Tuning a nanobody to an acidic surface on an anti-sigma B factor antagonist

A protein surface that mixes glutamates with nonpolar side chains poses two problems at once. Its carboxylates need polar partners to replace the water they give up, while its greasy patches need a close fit. A nanobody has to supply both from a few short loops. The site here, on an anti-sigma B factor antagonist from Rhodospirillaceae, is such a surface.

Target sequence: MILKQQDNTAVVHLSGALTHTAFGRFNDVLDHMRATGAQSYVLDLAEVPFIDSSGIGMLLMSQEVAEQRECSLTLRCVEPAVWSILEQAHVTELFVLEDGRTSEAA

Starting nanobody: QVQLVESGGGSVQAGGSLRLSCAASGTVFFIRSVGWFRQAPGKEREGVAALRTRSGKTYYADSVKGRFTVSLDNAKNTVYLQMNSLKPEDTALYYCAALLRFSRGLLDPNEYQYWGQGTQVTVSA

Computed backbone of the complex, before any changes:
């Protein structure tokens, strides 16, 4: 997990599977969102090869924190396998997703 | 996954009042904002009022501030638009819309994901 902030945008580069074992690391992301002055928060999933129901729950929690902070939240670089899981769970409409599901989409 | 049904439209003389209702069903738990929009013939759809379901914050177009009030009844999954001191310029087809994610553009129709069929409001001079 790598945190970078430029201007009013904070970017978190997540890595590894978003499953129950990632909860501790992801709770650090939520704490940062609560404390940040940023108006825009980006979760970069380029290095996330897999997500399960626990990981989806973590993303939904980040939405709630973003709402409380009135901070926009964007998911980017969602790999095809992860995208498919989000579609099957019917949750893609709950997120702002950047078009371009590869790291080269810039 | 969200259905929206407007009701309460009709004809009224200038200075009168109407209350529109927007009943939501389906995956309503995920709705973060509800907006009211209107479209007069030959014009583009424009935002009128909006409400954030989590905080209760409300937003209004300048043309309706002080005259229109948006409110939410969570028990009925229904959002209301109270329209007072109506003017002929308020004549339009009124829509409610729902947004399931956070946005700052709550009066921008392009931000919204689900729409009702609309209810006609006609204000005669």
């Amino acid at each position: 997990m790598i945190l970078k902030q430029q201007d009013n945008t904070a970017v978190v580069h997540l890595s590894g599977a978003l499953t129950h074992t990632a909860f501790g690391r992801f709770n650090d992301v939520l704490d940062h969102m609560r404390a940040t002055g940023a108006q825009s928060y980006v979760l970069d999933l380029a290095e996330v090869p897999f997500i399960d129901s626990s990981g989806i729950g973590m993303l939904l929690m980040s939405q709630e924190v973003a709402e409380q902070r009135e901070c926009s939240l964007t998911l980017r670089c969602v790999e095809p396998a992860v995208w498919s899981i989000l579609e099957q769970a019917h949750v893609t409409e709950l997120f702002v997703l950047e078009d371009g599901r590869t790291s080269e989409a810039a | 996954q969200v259905q929206l049904v407007e009701s309460g439209g009709g004809s009224v003389q200038a200075g009168g009042s109407l209350r529109l209702s927007c009943a939501a069903s389906g995956t309503v738990f995920f709705i973060r904002s509800v907006g009211w929009f209107r479209q007069a013939p030959g014009k583009e759809r424009e935002g009128v009022a909006a409400l954030r379901t989590r905080s209760g914050k409300t937003y209004y177009a300048d043309s309706v501030k002080g005259r229109f009030t948006v409110s939410l009844d969570n028990a009925k999954n229904t959002v209301y638009l109270q329209m007072n001191s109506l003017k002929p310029e308020d004549t339009a087809l009124y829509y409610c819309a729902a947004l399931l994610r956070f946005s700052r553009g709550l009066l921008d129709p392009n931000e919204y994901q689900y729409w009702g069929q609309g209810t006609q409001v006609t204000v005669s001079a």

Residues are numbered sequentially along each chain, not by an antibody scheme. All structures and binding effects below are computed, and only experiments could confirm them.

In the starting model, the binder's Arg32, Arg54 and Lys57 form salt bridges with the target's glutamates. Phe30 in the binder's CDR1 rests on target Leu94, and CDR3 reaches from target Glu93 and Val96 across to Ser72. Each variant is made from the parent, meaning the best design so far, and compared with it. Changes always refer to binder residues.

After Arg54→Gln/Arg101→Phe, the binder is predicted to hold the target far more loosely than the parent does. In the parent, Arg54 in CDR2 pairs with target Glu64 and leans on Glu67, while Arg101 in CDR3 lies against target Val96. The variant has no reliable binding pose. Losing positive charge near an acidic surface is a plausible cause, but neither change can be blamed individually. Both are dropped.

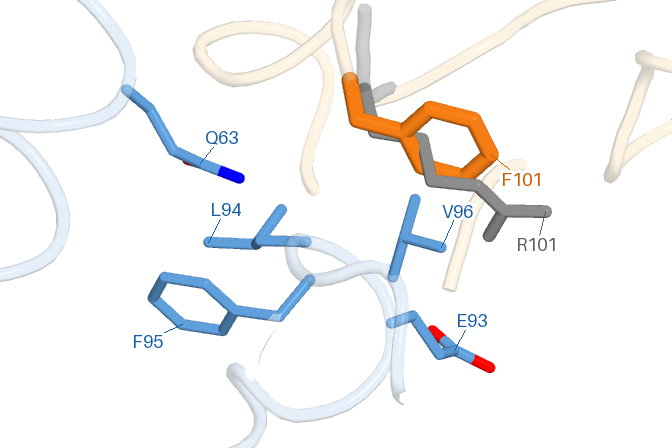
Arg101→Phe beside target Gln63, Glu93, Leu94, Phe95 and Val96, with the old side chain gray, the new one orange and the target's residues blue. These views use one predicted model apiece and draw its polar contacts as dashes; some don't hold up in repeat predictions, and the text doesn't count them.

When you put Arg32→His into the binder, predicted affinity falls sharply. Arg32 in CDR1 forms salt bridges with Glu64 and Glu67 on a target helix, and with histidine the model cannot settle on a placement for the binder. Histidine is shorter and mostly uncharged at neutral pH, so it probably cannot span these carboxylates. Arginine stays.

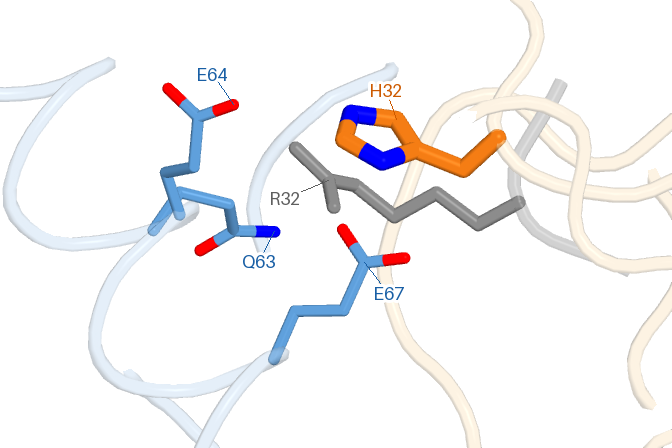
Arg32→His with target Gln63, Glu64 and Glu67.

Phe102→Val/Gln113→Lys is expected to weaken the complex greatly. Both positions are in CDR3: the parent's Phe102 covers target Glu67, Glu70, Cys71 and Ser72, and its Gln113 hydrogen-bonds to the backbone of target Glu93. With no dependable pose for the variant, the damage cannot be traced to either site. The parent is kept.

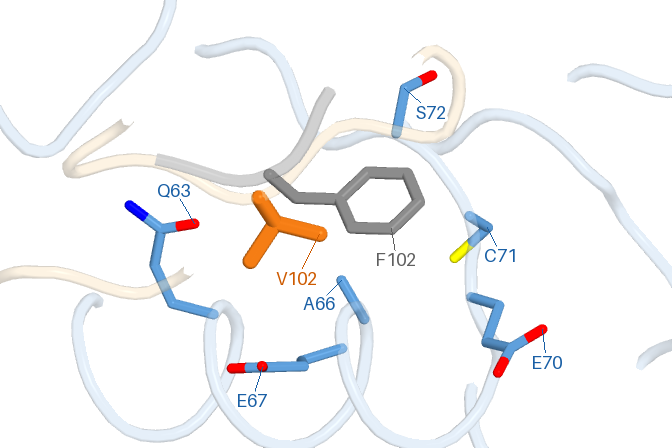
Phe102→Val with target Gln63, Ala66, Glu67, Glu70, Cys71 and Ser72.

Leu100→Phe seems to diminish predicted affinity. The ring sits against target Glu93 and Leu94, just as this CDR3 leucine does, but the binder's Phe102 loses touch with target Ser72. The extra bulk may nudge the loop without reaching any new partner, and the change is discarded.

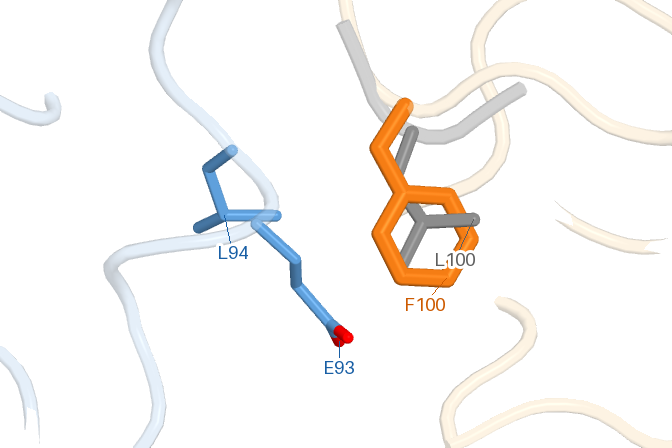
Leu100→Phe with target Glu93 and Leu94.

After Phe102→Ala, the binder is modelled as gripping the target more tightly than the parent does. Alanine gives up the ring's contacts with target Glu70, Cys71 and Ser72. It nestles instead against Gln63, Ala66 and Glu67, and its backbone hydrogen-bonds to Gln63.

The effects spread. The binder's Arg52 and Tyr59 now reach target Glu70, and Arg32 packs against Glu67. Binder Arg54 loses its contact with Glu67, and Arg104 loses its hydrogen bonds to the target backbone. Removing the ring probably lets the loop settle closer to the helix, showing how a smaller side chain can make a better fit. This variant becomes the parent.

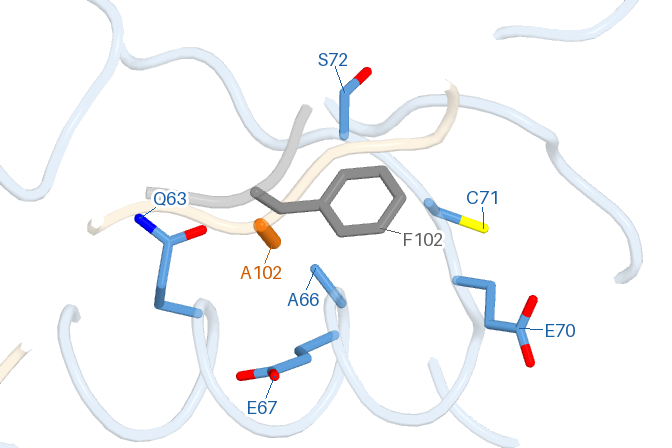
Phe102→Ala with target Gln63, Ala66, Glu67, Glu70, Cys71 and Ser72.

When you put Gln113→Thr into this parent, computed affinity drops. The hydrogen bond to the backbone of target Glu93 disappears, and the binder's neighbouring Tyr114 stops packing on that glutamate. Threonine is polar too, but is probably too short to cross the gap. Glutamine is retained.

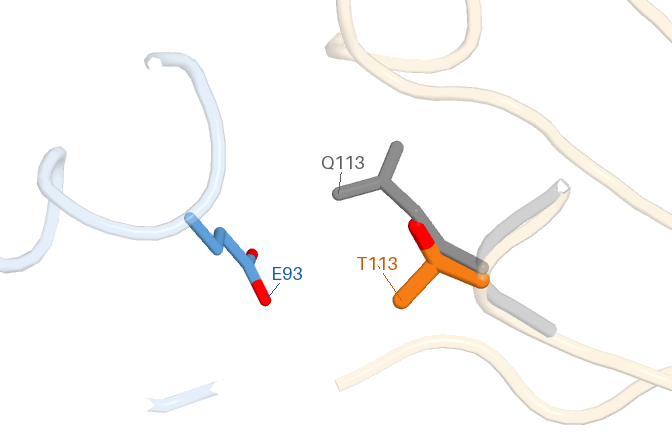
Gln113→Thr with target Glu93.

Tyr114→Asn is expected to weaken the complex. At the end of CDR3, the tyrosine both hydrogen-bonds to target Glu93 and packs against it, whereas asparagine makes no lasting contact with the target. The ring likely serves as a spacer that delivers the hydroxyl to its partner. The parent stands.

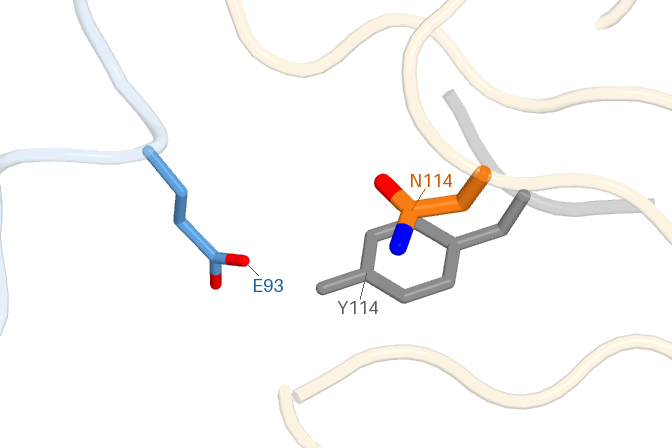
Tyr114→Asn with target Glu93.

Phe30→Tyr seems to leave predicted affinity about intact. Either ring rests on target Leu94, and the added hydroxyl finds no partner, so the useful part is presumably the aromatic face they share. With nothing gained, phenylalanine stays.

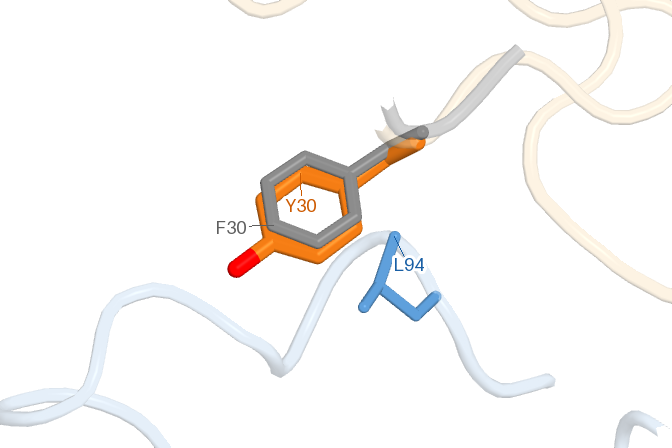
Phe30→Tyr with target Leu94.

After Leu100→Tyr, the binder is predicted to hold on more loosely than the parent does. Tyrosine keeps the contacts with target Glu93 and Leu94, but the binder's Tyr114 no longer packs on Glu93. As with phenylalanine here, a contact is lost elsewhere in CDR3, which suggests that a ring crowds this position. Leucine is kept.

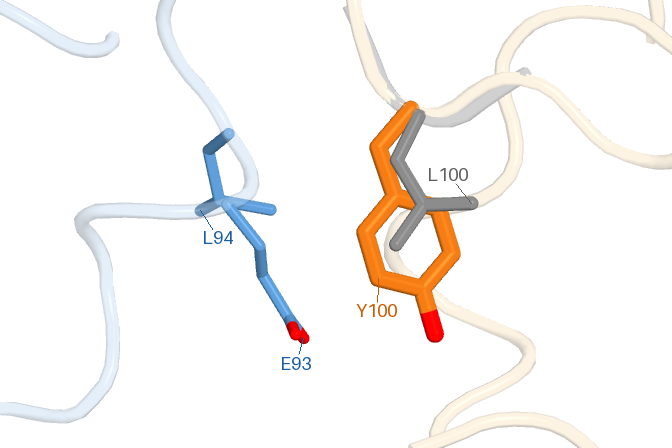
Leu100→Tyr with target Glu93 and Leu94.

When you put Ser103→Thr into CDR3, modelled affinity falls. Serine only grazes target Glu70, Cys71 and Ser72, and threonine grazes just Cys71 and Ser72. Such faint contacts do not explain the result, though a branched side chain might strain the loop. The change is dropped.

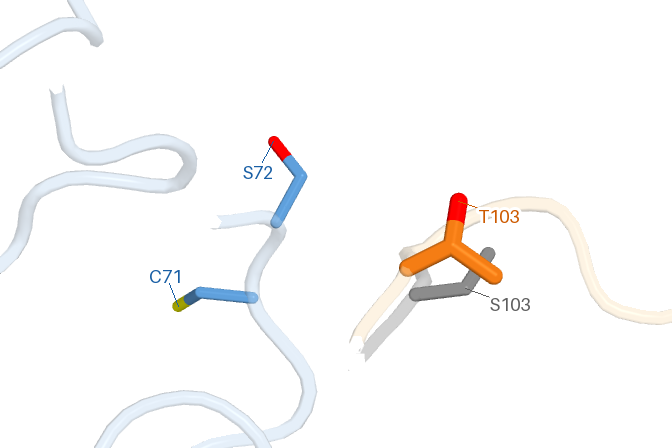
Ser103→Thr with target Cys71 and Ser72.

Arg104→Leu is expected to weaken the complex. Both side chains lie against target Gln39 and Cys71 at this CDR3 position, so the contacts offer no clear reason. Leucine does remove a positive charge near an acidic target, but that explanation is only a guess. The parent is unchanged.

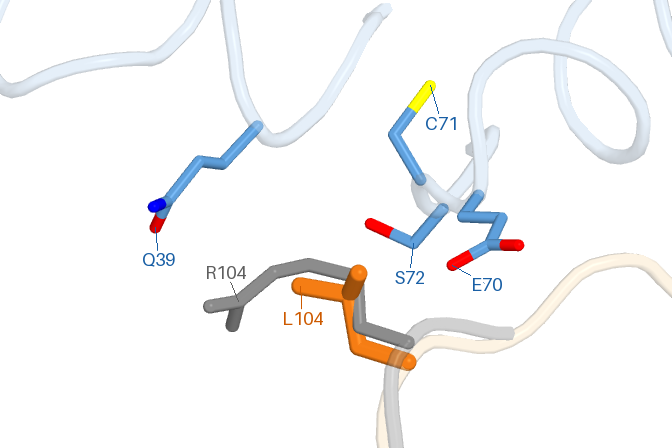
Arg104→Leu with target Gln39, Glu70, Cys71 and Ser72.

Arg101→Met seems to diminish predicted affinity severely. Methionine touches target Leu94 and Phe95 in addition to the Val96 that arginine reaches, while the binder's Tyr114 loses its packing on Glu93. These shifts hardly account for so large a decline, and they warn that broader nonpolar contact does not guarantee a better design. Methionine is not carried forward.

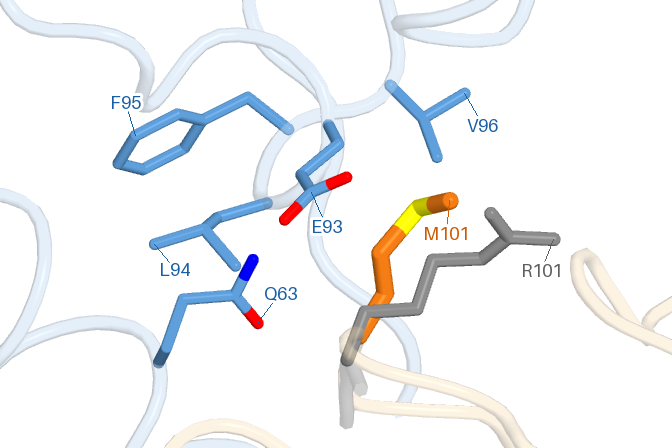
Arg101→Met with target Gln63, Glu93, Leu94, Phe95 and Val96.

After Leu100→Asn, the computed hold on the target is far looser than the parent's. Asparagine still touches target Leu94 but lets go of Glu93, and the binder's Tyr114 also stops packing there. A polar amide is likely a poor partner for the target's leucine. Together with the aromatic variants, this points to a need for a medium-sized aliphatic side chain, so Leu100 stays.

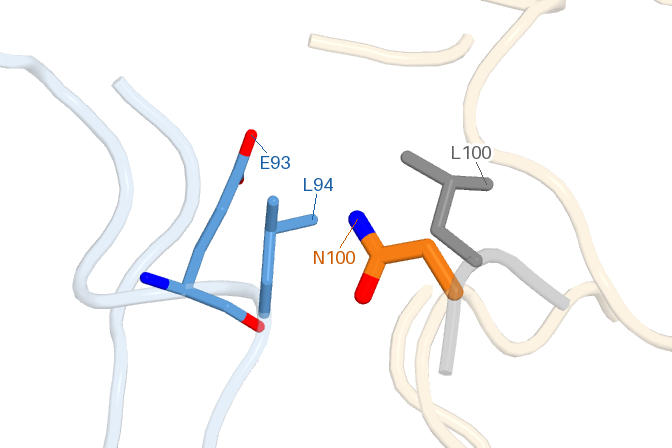
Leu100→Asn with target Glu93 and Leu94.

When you put Phe30→Leu/Arg32→Tyr into the binder, predicted affinity plunges. In the parent, Phe30 covers target Leu94, while Arg32 lies along target Gln63 and Glu67 and forms salt bridges with Glu64 and Glu67. The variant yields no trustworthy pose. The histidine result makes the loss of Arg32 a reasonable suspect, but Leu30 may contribute too. Neither change is kept.

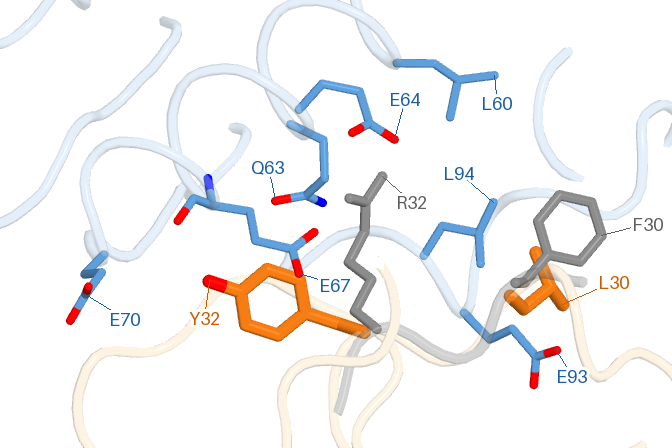
Phe30→Leu/Arg32→Tyr laid onto the parent's pose, with target Leu60, Gln63, Glu64, Glu67, Glu70, Glu93 and Leu94.

Arg101→Val/Arg104→Pro is expected to strengthen the complex. Valine extends the contact at position 101 from target Val96 to Leu94 and Phe95, while proline trades target Gln39 and Cys71 for Ser72. Elsewhere, the binder's Thr27 gains a hydrogen bond to target Glu93, and its Arg52 forms a salt bridge with Glu70.

Methionine reached the same nonpolar patch and fared poorly, so covering it cannot be the whole story, and positive charge at these positions is evidently not essential. Compact valine and rigid proline may together hold CDR3 in a better-fitting shape, although neither is tested alone. Both pass into the new parent.

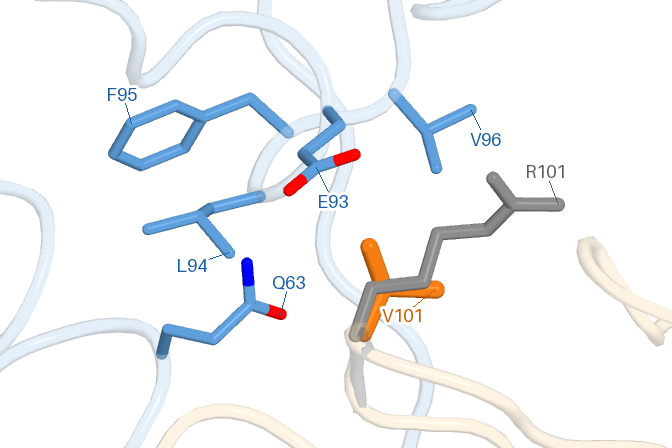
Arg101→Val with target Gln63, Glu93, Leu94, Phe95 and Val96.

Gly105→Arg seems to enhance predicted affinity. Neither residue makes a stable contact with the target from this CDR3 position, and the only difference at the interface is that binder Ala102 stops packing on target Gln63. The contacts therefore do not explain the gain. Long-range attraction to the acidic surface or a less flexible backbone could be responsible. The change is kept.

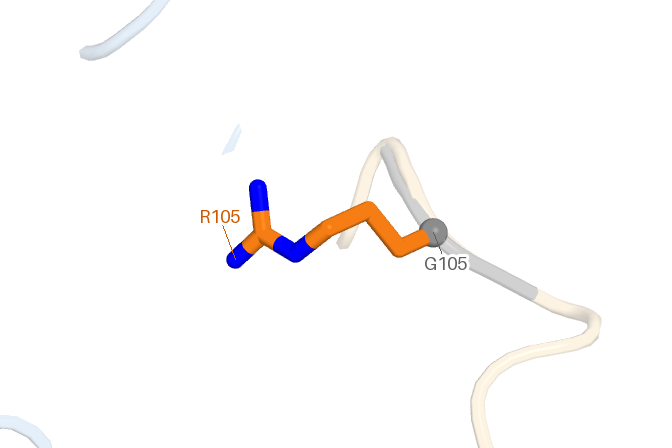
Gly105→Arg, with no target residue near enough to be drawn.

The best design overall carries Arg101→Val/Phe102→Ala/Arg104→Pro/Gly105→Arg, all in CDR3. It is predicted to bind far better than the starting nanobody, and its interface is modelled with confidence.

Final nanobody: QVQLVESGGGSVQAGGSLRLSCAASGTVFFIRSVGWFRQAPGKEREGVAALRTRSGKTYYADSVKGRFTVSLDNAKNTVYLQMNSLKPEDTALYYCAALLVASPRLLDPNEYQYWGQGTQVTVSA

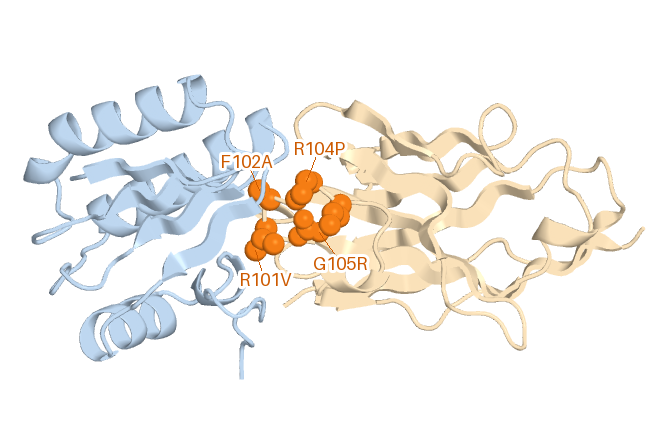
The final complex, with the target pale blue, the binder pale orange and the side chains that differ from the start as orange spheres.

Against this target, the predictions favor positive charges facing Glu64, Glu67 and Glu70. The binder's Arg32, Arg52, Arg54 and Lys57 supply them, with Tyr59 adding a hydrogen bond to Glu70, and the evidence is most direct for Arg32. Around target Leu94, they favor an aromatic ring at binder position 30 and leucine at 100. Target Glu93 is best served by hydrogen-bonding side chains with enough reach, such as the binder's Gln113 and Tyr114.

In the middle of CDR3, the predictions favor compact residues: alanine at 102 against the target helix, and valine at 101 over target Leu94, Phe95 and Val96, paired with proline at 104. Serine is preferred to threonine at 103, and arginine helps at 105 without a steady contact. They argue against replacing the binder's Arg32, putting a ring or an amide at 100, shortening 113 or 114, and adding a lone methionine at 101 or leucine at 104 merely to make the interface greasier.